# Shaping a minibinder against a SocA-like Panacea domain

The surface in question is rich in aromatic rings, with aliphatic side chains and a few polar and charged groups set among them. It spans helices, short strands and loops of an antitoxin SocA-like Panacea domain-containing protein from Alphaproteobacteria, and a 92-residue minibinder covers it. Nothing here is measured: structures and binding effects alike are computational predictions.

Target: MTYDARQVANWFVTRAQQERTALSIMSLLKLTYIAHGWHLETQNAPLFGNRIEAWQYGPVIPDVYNDFRRQGVSVSGTVNTVPQCIFDPADEALLDQVWNIYGKLPAFRLSDLTHVAGGPWDVASKMGGHYARIPDELIQVHYIELRKKAAAASG

Starting binder: MEEMLKKVEKLLKRAAKGENAFAPGGKGYKSYRAIRKSLDNEEFAKRFVKLVKKYIPKIKDPSTRFSLIGFLDYAEDKHPSLKKEVEEVVKL

Structure prediction before any mutation:
């Protein structure tokens, strides 16, 4: 069972509100994407089923973008276009970890992380062009490699 | 500054015609990094925001609009005094 990406985005919005941390739409999109990537790595399953596309400024989940863009650059609240959900404890723990690692980084740093040469966005955009779907398989491989690099650096 | 602002306006005009001016592989990708670096300068950022305001109503492509929002977010992050102007432009 997968969530809707907007439910995942709403979790990050609620967390930012609880911490009184400013959250831009750019950061929100990247955090939601990164959570999906780590979920693919850790659980071998997608966090959400929504399409992920290669846009000019990096990976975008159009369903999330379209629902939140009317709030401006800064995200001020959750959206009600999807039902509230209760996250499985393991999934909520993953979202918490993603927030703690990435949530305080500036949006341009998150954008740079998702723009890397040879990464999922780069490969998908070269193969399918503008708006190309970024397949979960490419995302998963990338996050498996990130895990390996992190283990090697700490070892 | 004036040379980079002229380049930005050319990219915005192309974007208004529907071109992928800011994408990797597009004509503006090399300029993408230069624009972001130039936005560290407050006077450039102020003039950049005004240029985007002029053209963004004519730019229909969602990906292009999102790229401009990305530059505006960066400008606001570097220069908090621009917050109100950026928020107005993003809503156009």
């Amino acid at each position: 069972m997968t969530y809707d990406a907007r439910q995942v985005a709403n979790w990050f919005v609620t967390r930012a509100q609880q911490e009184r941390t400013a959250l831009s739409i750019m950061s929100l999109l990247k955090l939601t994407y990164i959570a999906h990537g780590w979920h693919l790595e850790t659980q071998n399953a997608p966090l959400f089923g929504n399409r992920i596309e290669a846009w000019q400024y990096g990976p975008v989940i159009p369903d999330v973008y379209n629902d939140f863009r009317r709030q401006g650059v800064s995200v001020s609240g959750t959206v009600n276009t999807v039902p509230q959900c209760i996250f499985d404890p393991a999934d909520e723990a993953l979202l918490d970890q993603v927030w703690n690692i990435y949530g305080k980084l500036p949006a341009f740093r998150l954008s740079d992380l998702t723009h890397v040469a040879g990464g999922p966005w780069d490969v998908a955009s070269k193969m399918g062009g503008h708006y190309a779907r970024i397949p979960d398989e490419l995302i998963q491989v990338h996050y498996i490699e990130l895990r390996k690099k992190a283990a090697a650096a700490s070892g | 500054m004036e040379e980079m602002l002229k380049k930005v306006e050319k990219l915005l005009k192309r974007a208004a015609k529907g071109e992928n001016a800011f994408a990797p592989g597009g004509k503006g990708y090399k300029s993408y990094r230069a624009i972001r670096k130039s936005l560290d300068n407050e006077e450039f950022a102020k003039r950049f925001v005004k240029l985007v305001k002029k053209y963004i109503p004519k730019i229909k492509d969602p990906s292009t609009r999102f790229s401009l929002i990305g530059f505006l977010d960066y400008a606001e992050d570097k220069h908090p005094s621009l917050k109100k102007e950026v928020e107005e432009v993003v809503k156009l």

At the outset, the binder's fourth helix lies against target Met26, Trp55 and Tyr57, while a binder loop around positions 20 to 24 meets target Gln56, Trp121 and His130. Each variant makes replacements in the incumbent, the best binder so far.

## Ser63 to Ala and Phe66 to Lys

Do Ser63 to Ala and Phe66 to Lys render the binder less effective? Yes, far less, by prediction. In the fourth helix, Ser63 hydrogen-bonds to the target's Gln56 backbone, and Phe66 nestles among target Met26, Leu29, Trp55, Tyr57, Val60 and Tyr65. The variant cannot be placed reliably. Burying a charge is probably costly, but the lost hydroxyl may matter too.

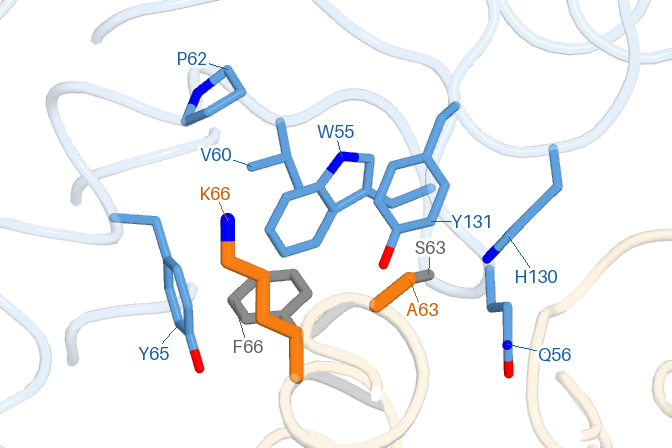
Ser63 to Ala and Phe66 to Lys are laid onto the earlier pose, old side chains gray and new ones orange, with target residues including Trp55, Gln56 and Tyr65 in blue. Throughout, dashed lines are the polar contacts of just the one model drawn; some don't hold up in repeat predictions, and the text doesn't count them.

## Asp73 to Ile

Is Asp73 to Ile likely to make the binder stickier? No, it is predicted to be less sticky. Further along that helix, Asp73 touches target Met26 and Val73. Isoleucine keeps Val73 but trades Met26 for target Ser24, whose hydroxyl may prefer a polar neighbour.

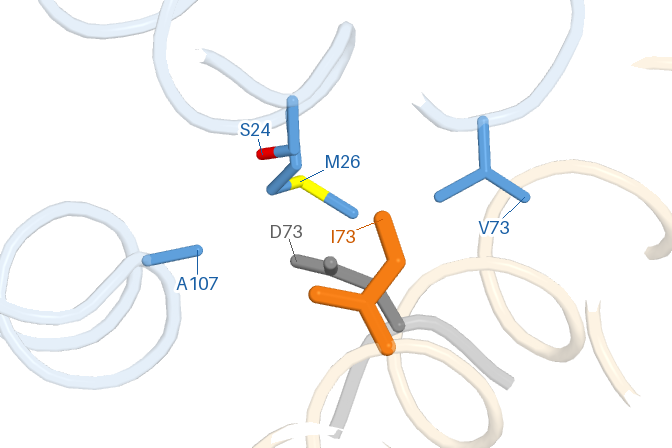
Asp73 to Ile appears beside target Ser24, Met26 and Val73.

## Ile69 to Arg

Would you expect Ile69 to Arg to loosen the binder's hold? Yes, the modelled hold loosens. From the fourth helix, Ile69 only grazes target Ile25, Met26, Tyr65 and Val73. Arginine presses against Met26 and hydrogen-bonds to the Val73 backbone, and binder Glu87 also reaches Val73. Yet binder Asp61 and Asp73 lose their packing against target Tyr131 and Val73, respectively, suggesting that the long, charged chain unsettles the fit.

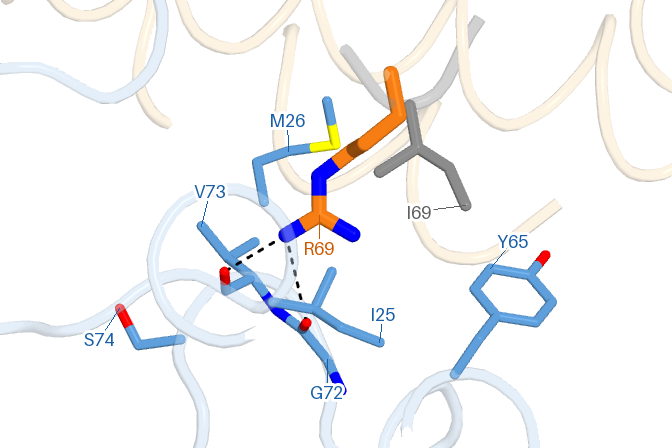
Ile69 to Arg is shown with target Met26, Tyr65 and Val73.

## Ala23 to Thr and Glu76 to Lys

True or false: with Ala23 to Thr and Glu76 to Lys, the binder falls behind the incumbent? False; it is predicted to bind far better and becomes the incumbent. Lys76, in the fourth helix, rests on target Val73, which glutamate hardly reached. In the loop, Thr23 touches target Gln56 more lightly than alanine did, but binder Pro24 gains target Gln56 and His115. Binder Glu87 also gains Val73. Neither replacement can be credited alone.

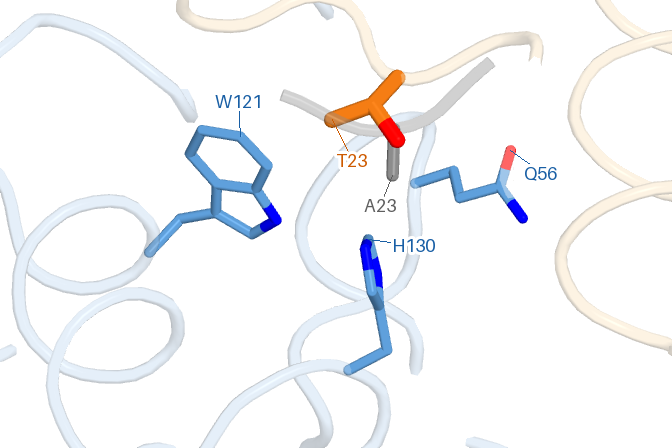
Ala23 to Thr is drawn with target Gln56, Trp121 and His130.

## Phe66 to Lys and Ile69 to Lys

What happens to binding with Phe66 to Lys and Ile69 to Lys? Predicted binding decreases sharply, and no dependable complex emerges. Both original side chains face the hydrophobic patch around target Met26 and Tyr65, where lysines would presumably shed water without finding a countercharge. Phe66 to Lys again has company, so its own share is uncertain.

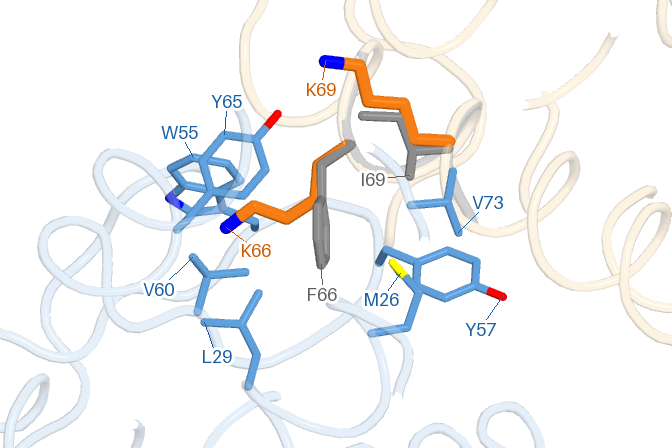
Phe66 to Lys and Ile69 to Lys are overlaid on the earlier pose, near target Met26, Trp55 and Tyr65.

## Tyr32 to Phe

Does Tyr32 to Phe render the binder less effective? No; it is computed to be about equally effective, and the incumbent stays. This second-helix ring still lies against target Tyr57, so the lost hydrogen bond to that residue seems dispensable.

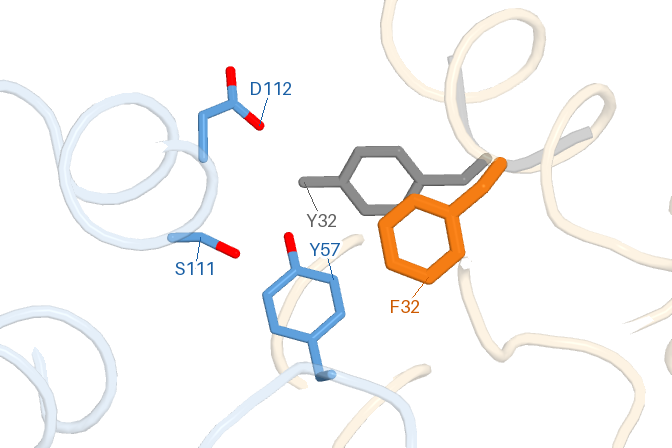
Tyr32 to Phe appears with target Tyr57 and Asp112.

## Lys76 to Phe

Is Lys76 to Phe likely to make the binder stickier? No, predicted binding is about unchanged, and lysine stays. Either side chain leans on target Val73, so positive charge appears unnecessary. Elsewhere, changes may cancel: binder Thr23 and Tyr32 gain hydrogen bonds to target Gln56 and Asp112, while binder Glu87 loses its bonds to target Ser74.

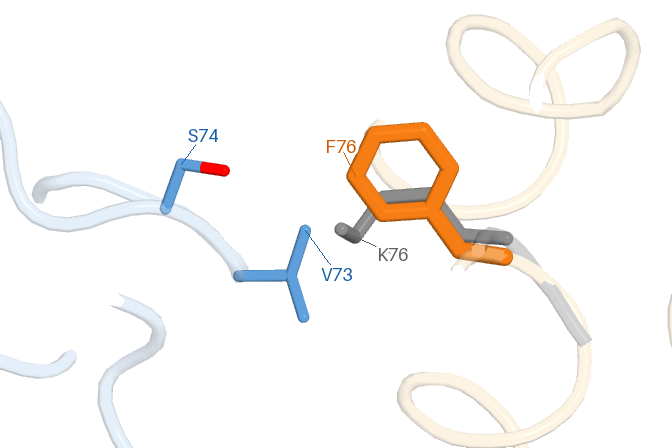
Lys76 to Phe is shown beside target Val73 and Ser74.

## Ser67 to Glu

Would you expect Ser67 to Glu to loosen the hold? Yes, the predicted hold loosens greatly. Ser67, in the fourth helix, sits against target Tyr57. Glutamate meets target Gln56 instead, and binder Pro24 loses target His115. There is probably too little room for a larger, charged group.

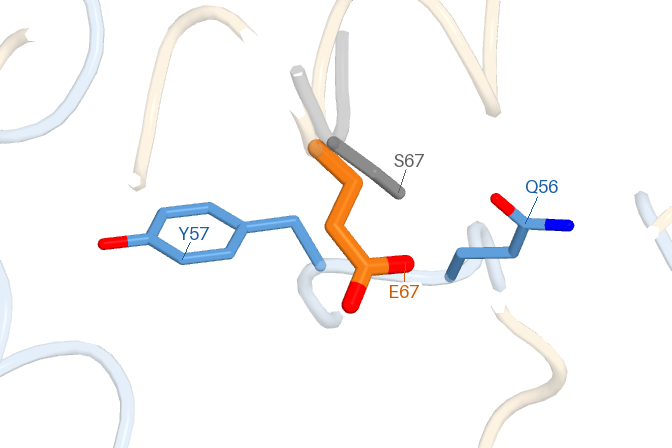
Ser67 to Glu is drawn with target Gln56 and Tyr57.

## Gly25 to Lys

True or false: with Gly25 to Lys, the binder no longer binds as well as the incumbent? False; computed binding improves, and this variant takes over. The loop glycine merely brushes target Trp121, whereas lysine lies against it and hydrogen-bonds to target Ser125. A hydrocarbon stem with a polar tip plausibly suits that pair, outweighing binder Asn20's lost packing against target His130.

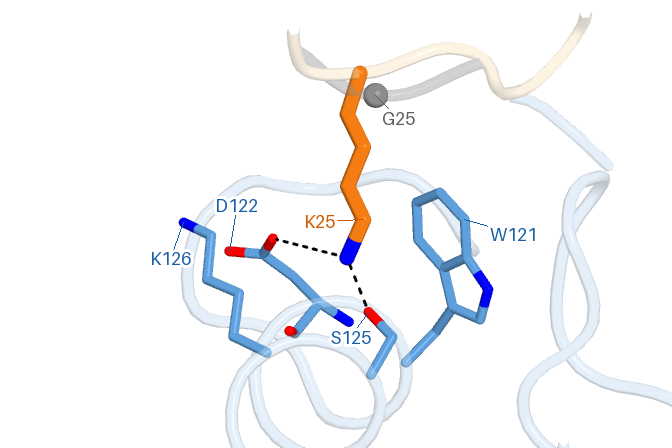
Gly25 to Lys appears with target Trp121 and Ser125.

## Asn20 to Thr and Asp73 to Phe

Suppose Asn20 to Thr and Asp73 to Phe come together: what happens to binding? It drops steeply in the prediction, leaving no trustworthy placement. In the incumbent, Asn20 hydrogen-bonds to target Gln56 and His130, and Asp73 to target Ser24. The earlier isoleucine result casts suspicion on a hydrophobic residue at 73, though threonine may contribute.

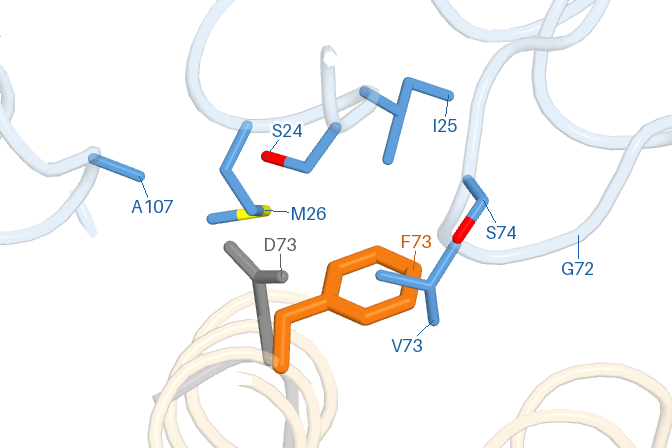
Asp73 to Phe is laid onto the earlier pose, near target Ser24, Met26 and Val73.

## Asn20 to Ser

Does Asn20 to Ser render the binder less effective? No; it is predicted to be about as effective, and asparagine stays. Serine keeps the loop's hydrogen bond to target His130 and still touches target Gln56, so the lost bond to Gln56 apparently matters little.

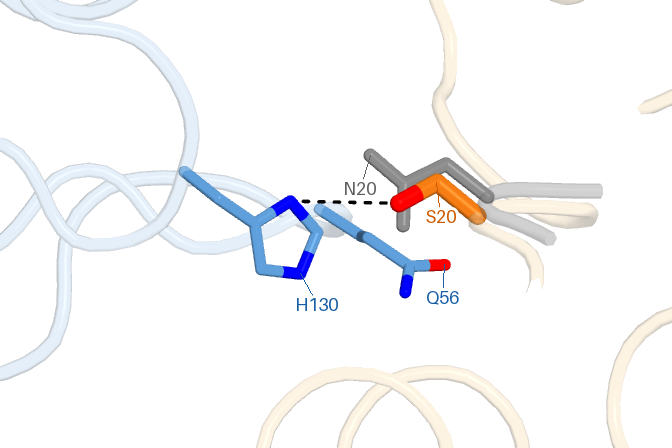
Asn20 to Ser is shown with target Gln56 and His130.

## Asp77 to His

Is Asp77 to His likely to make the binder stickier? No, less sticky, according to the prediction. Asp77, in the fourth helix, has no lasting contact with the target, while histidine reaches target Pro106 and Phe108. However, binder Lys76 comes off target Val73, which may cost more than the new contacts repay.

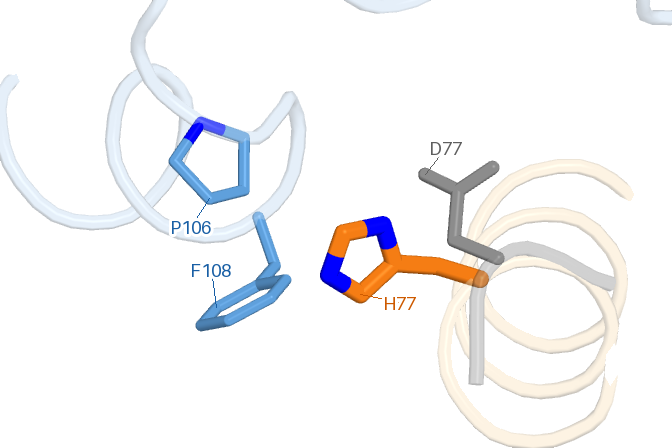
Asp77 to His appears beside target Pro106 and Phe108.

## Asn20 to Leu

Would you expect Asn20 to Leu to loosen the hold? No, the modelled hold is essentially unchanged, and the incumbent remains. Leucine rests against target Gln56 and His130 without hydrogen-bonding to either, suggesting that packing can stand in for polar contacts here.

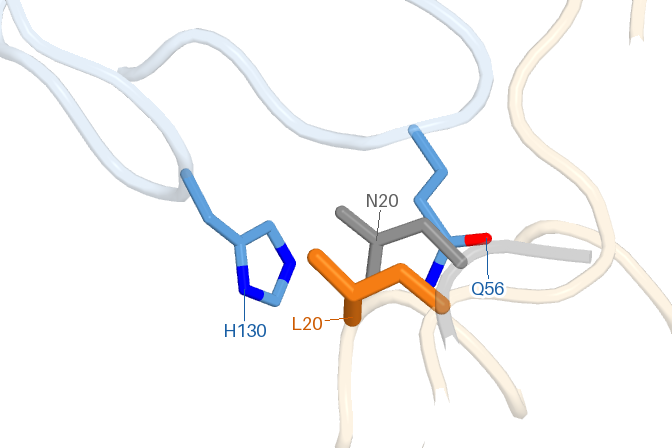
Asn20 to Leu is drawn with target Gln56 and His130.

## Asn20 to Arg and Arg36 to Lys

True or false: with Asn20 to Arg and Arg36 to Lys, the binder falls behind the incumbent? True; predicted binding is far weaker, and how the variant sits is unresolved. Arg36, in the second helix, lies against target Phe108 and forms a salt bridge with target Asp112. Lysine keeps the charge but lacks the flat guanidinium group, while arginine at 20 may crowd target Gln56 and His130. Either could be responsible.

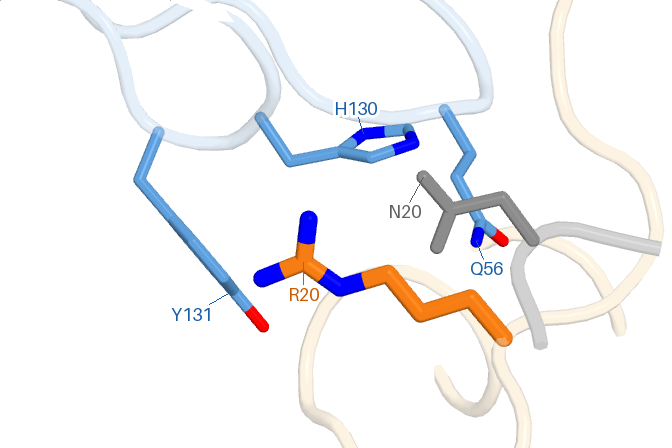
Asn20 to Arg is shown with target Gln56, His130 and Tyr131.

## Pro24 to Val

What happens to binding with Pro24 to Val? Predicted binding increases, and the replacement is kept. Valine retains proline's contacts with target His115 and Trp121, adds target Tyr57, and makes a backbone-to-backbone hydrogen bond with target Gln56. Binder Thr23 also bonds to Gln56 through its backbone. Removing proline's ring frees an amide hydrogen and probably lets the loop settle closer.

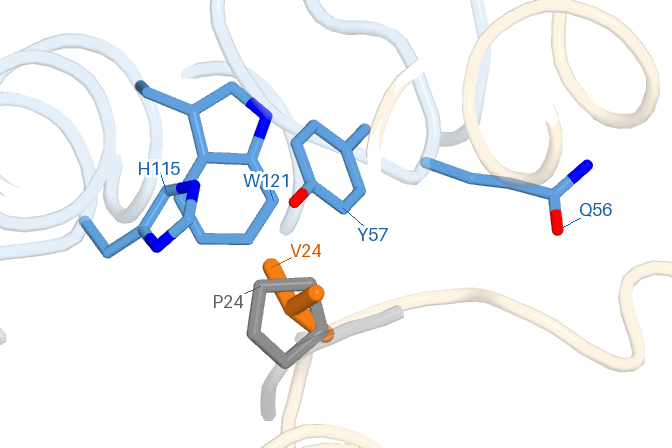
Pro24 to Val appears among target Gln56, Tyr57, His115 and Trp121.

## What this target wants

The best design carries Ala23 to Thr, Pro24 to Val, Gly25 to Lys and Glu76 to Lys, and is predicted to bind far better than the start, with a confidently modelled interface.

Final binder: MEEMLKKVEKLLKRAAKGENAFTVKGKGYKSYRAIRKSLDNEEFAKRFVKLVKKYIPKIKDPSTRFSLIGFLDYAKDKHPSLKKEVEEVVKL

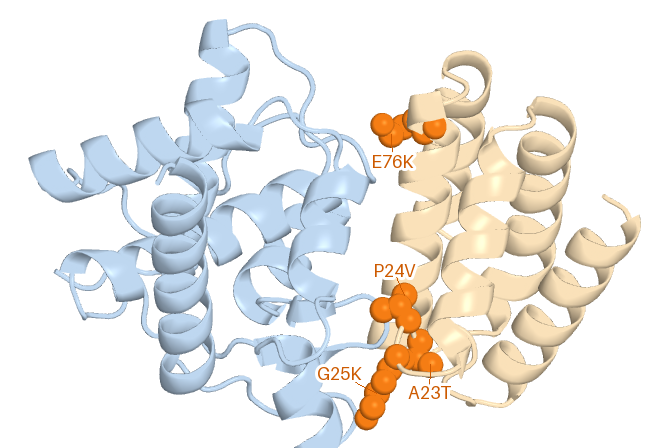
The final complex shows the target in pale blue and the binder in pale orange, with side chains that differ from the start as orange spheres.

The predictions favor a fourth helix with aromatic Phe66 and nonpolar Ile69 against the hydrophobic patch, small serines at 63 and 67, and aspartates at 73 and 77. Lysine or phenylalanine at 76 can cover target Val73. In the second helix, they support a ring at 32 and, more tentatively, arginine at 36.

In the loop, they favor a backbone free to hydrogen-bond with target Gln56, compact hydrophobic Val24, and long, polar-tipped Lys25 beside target Trp121. Thr23 is supported only as part of a pair, while position 20 accepts asparagine, serine or leucine.

They argue against charge in the hydrophobic patch, glutamate at 67, hydrophobic replacements at 73, and assuming that a new contact must be a gain.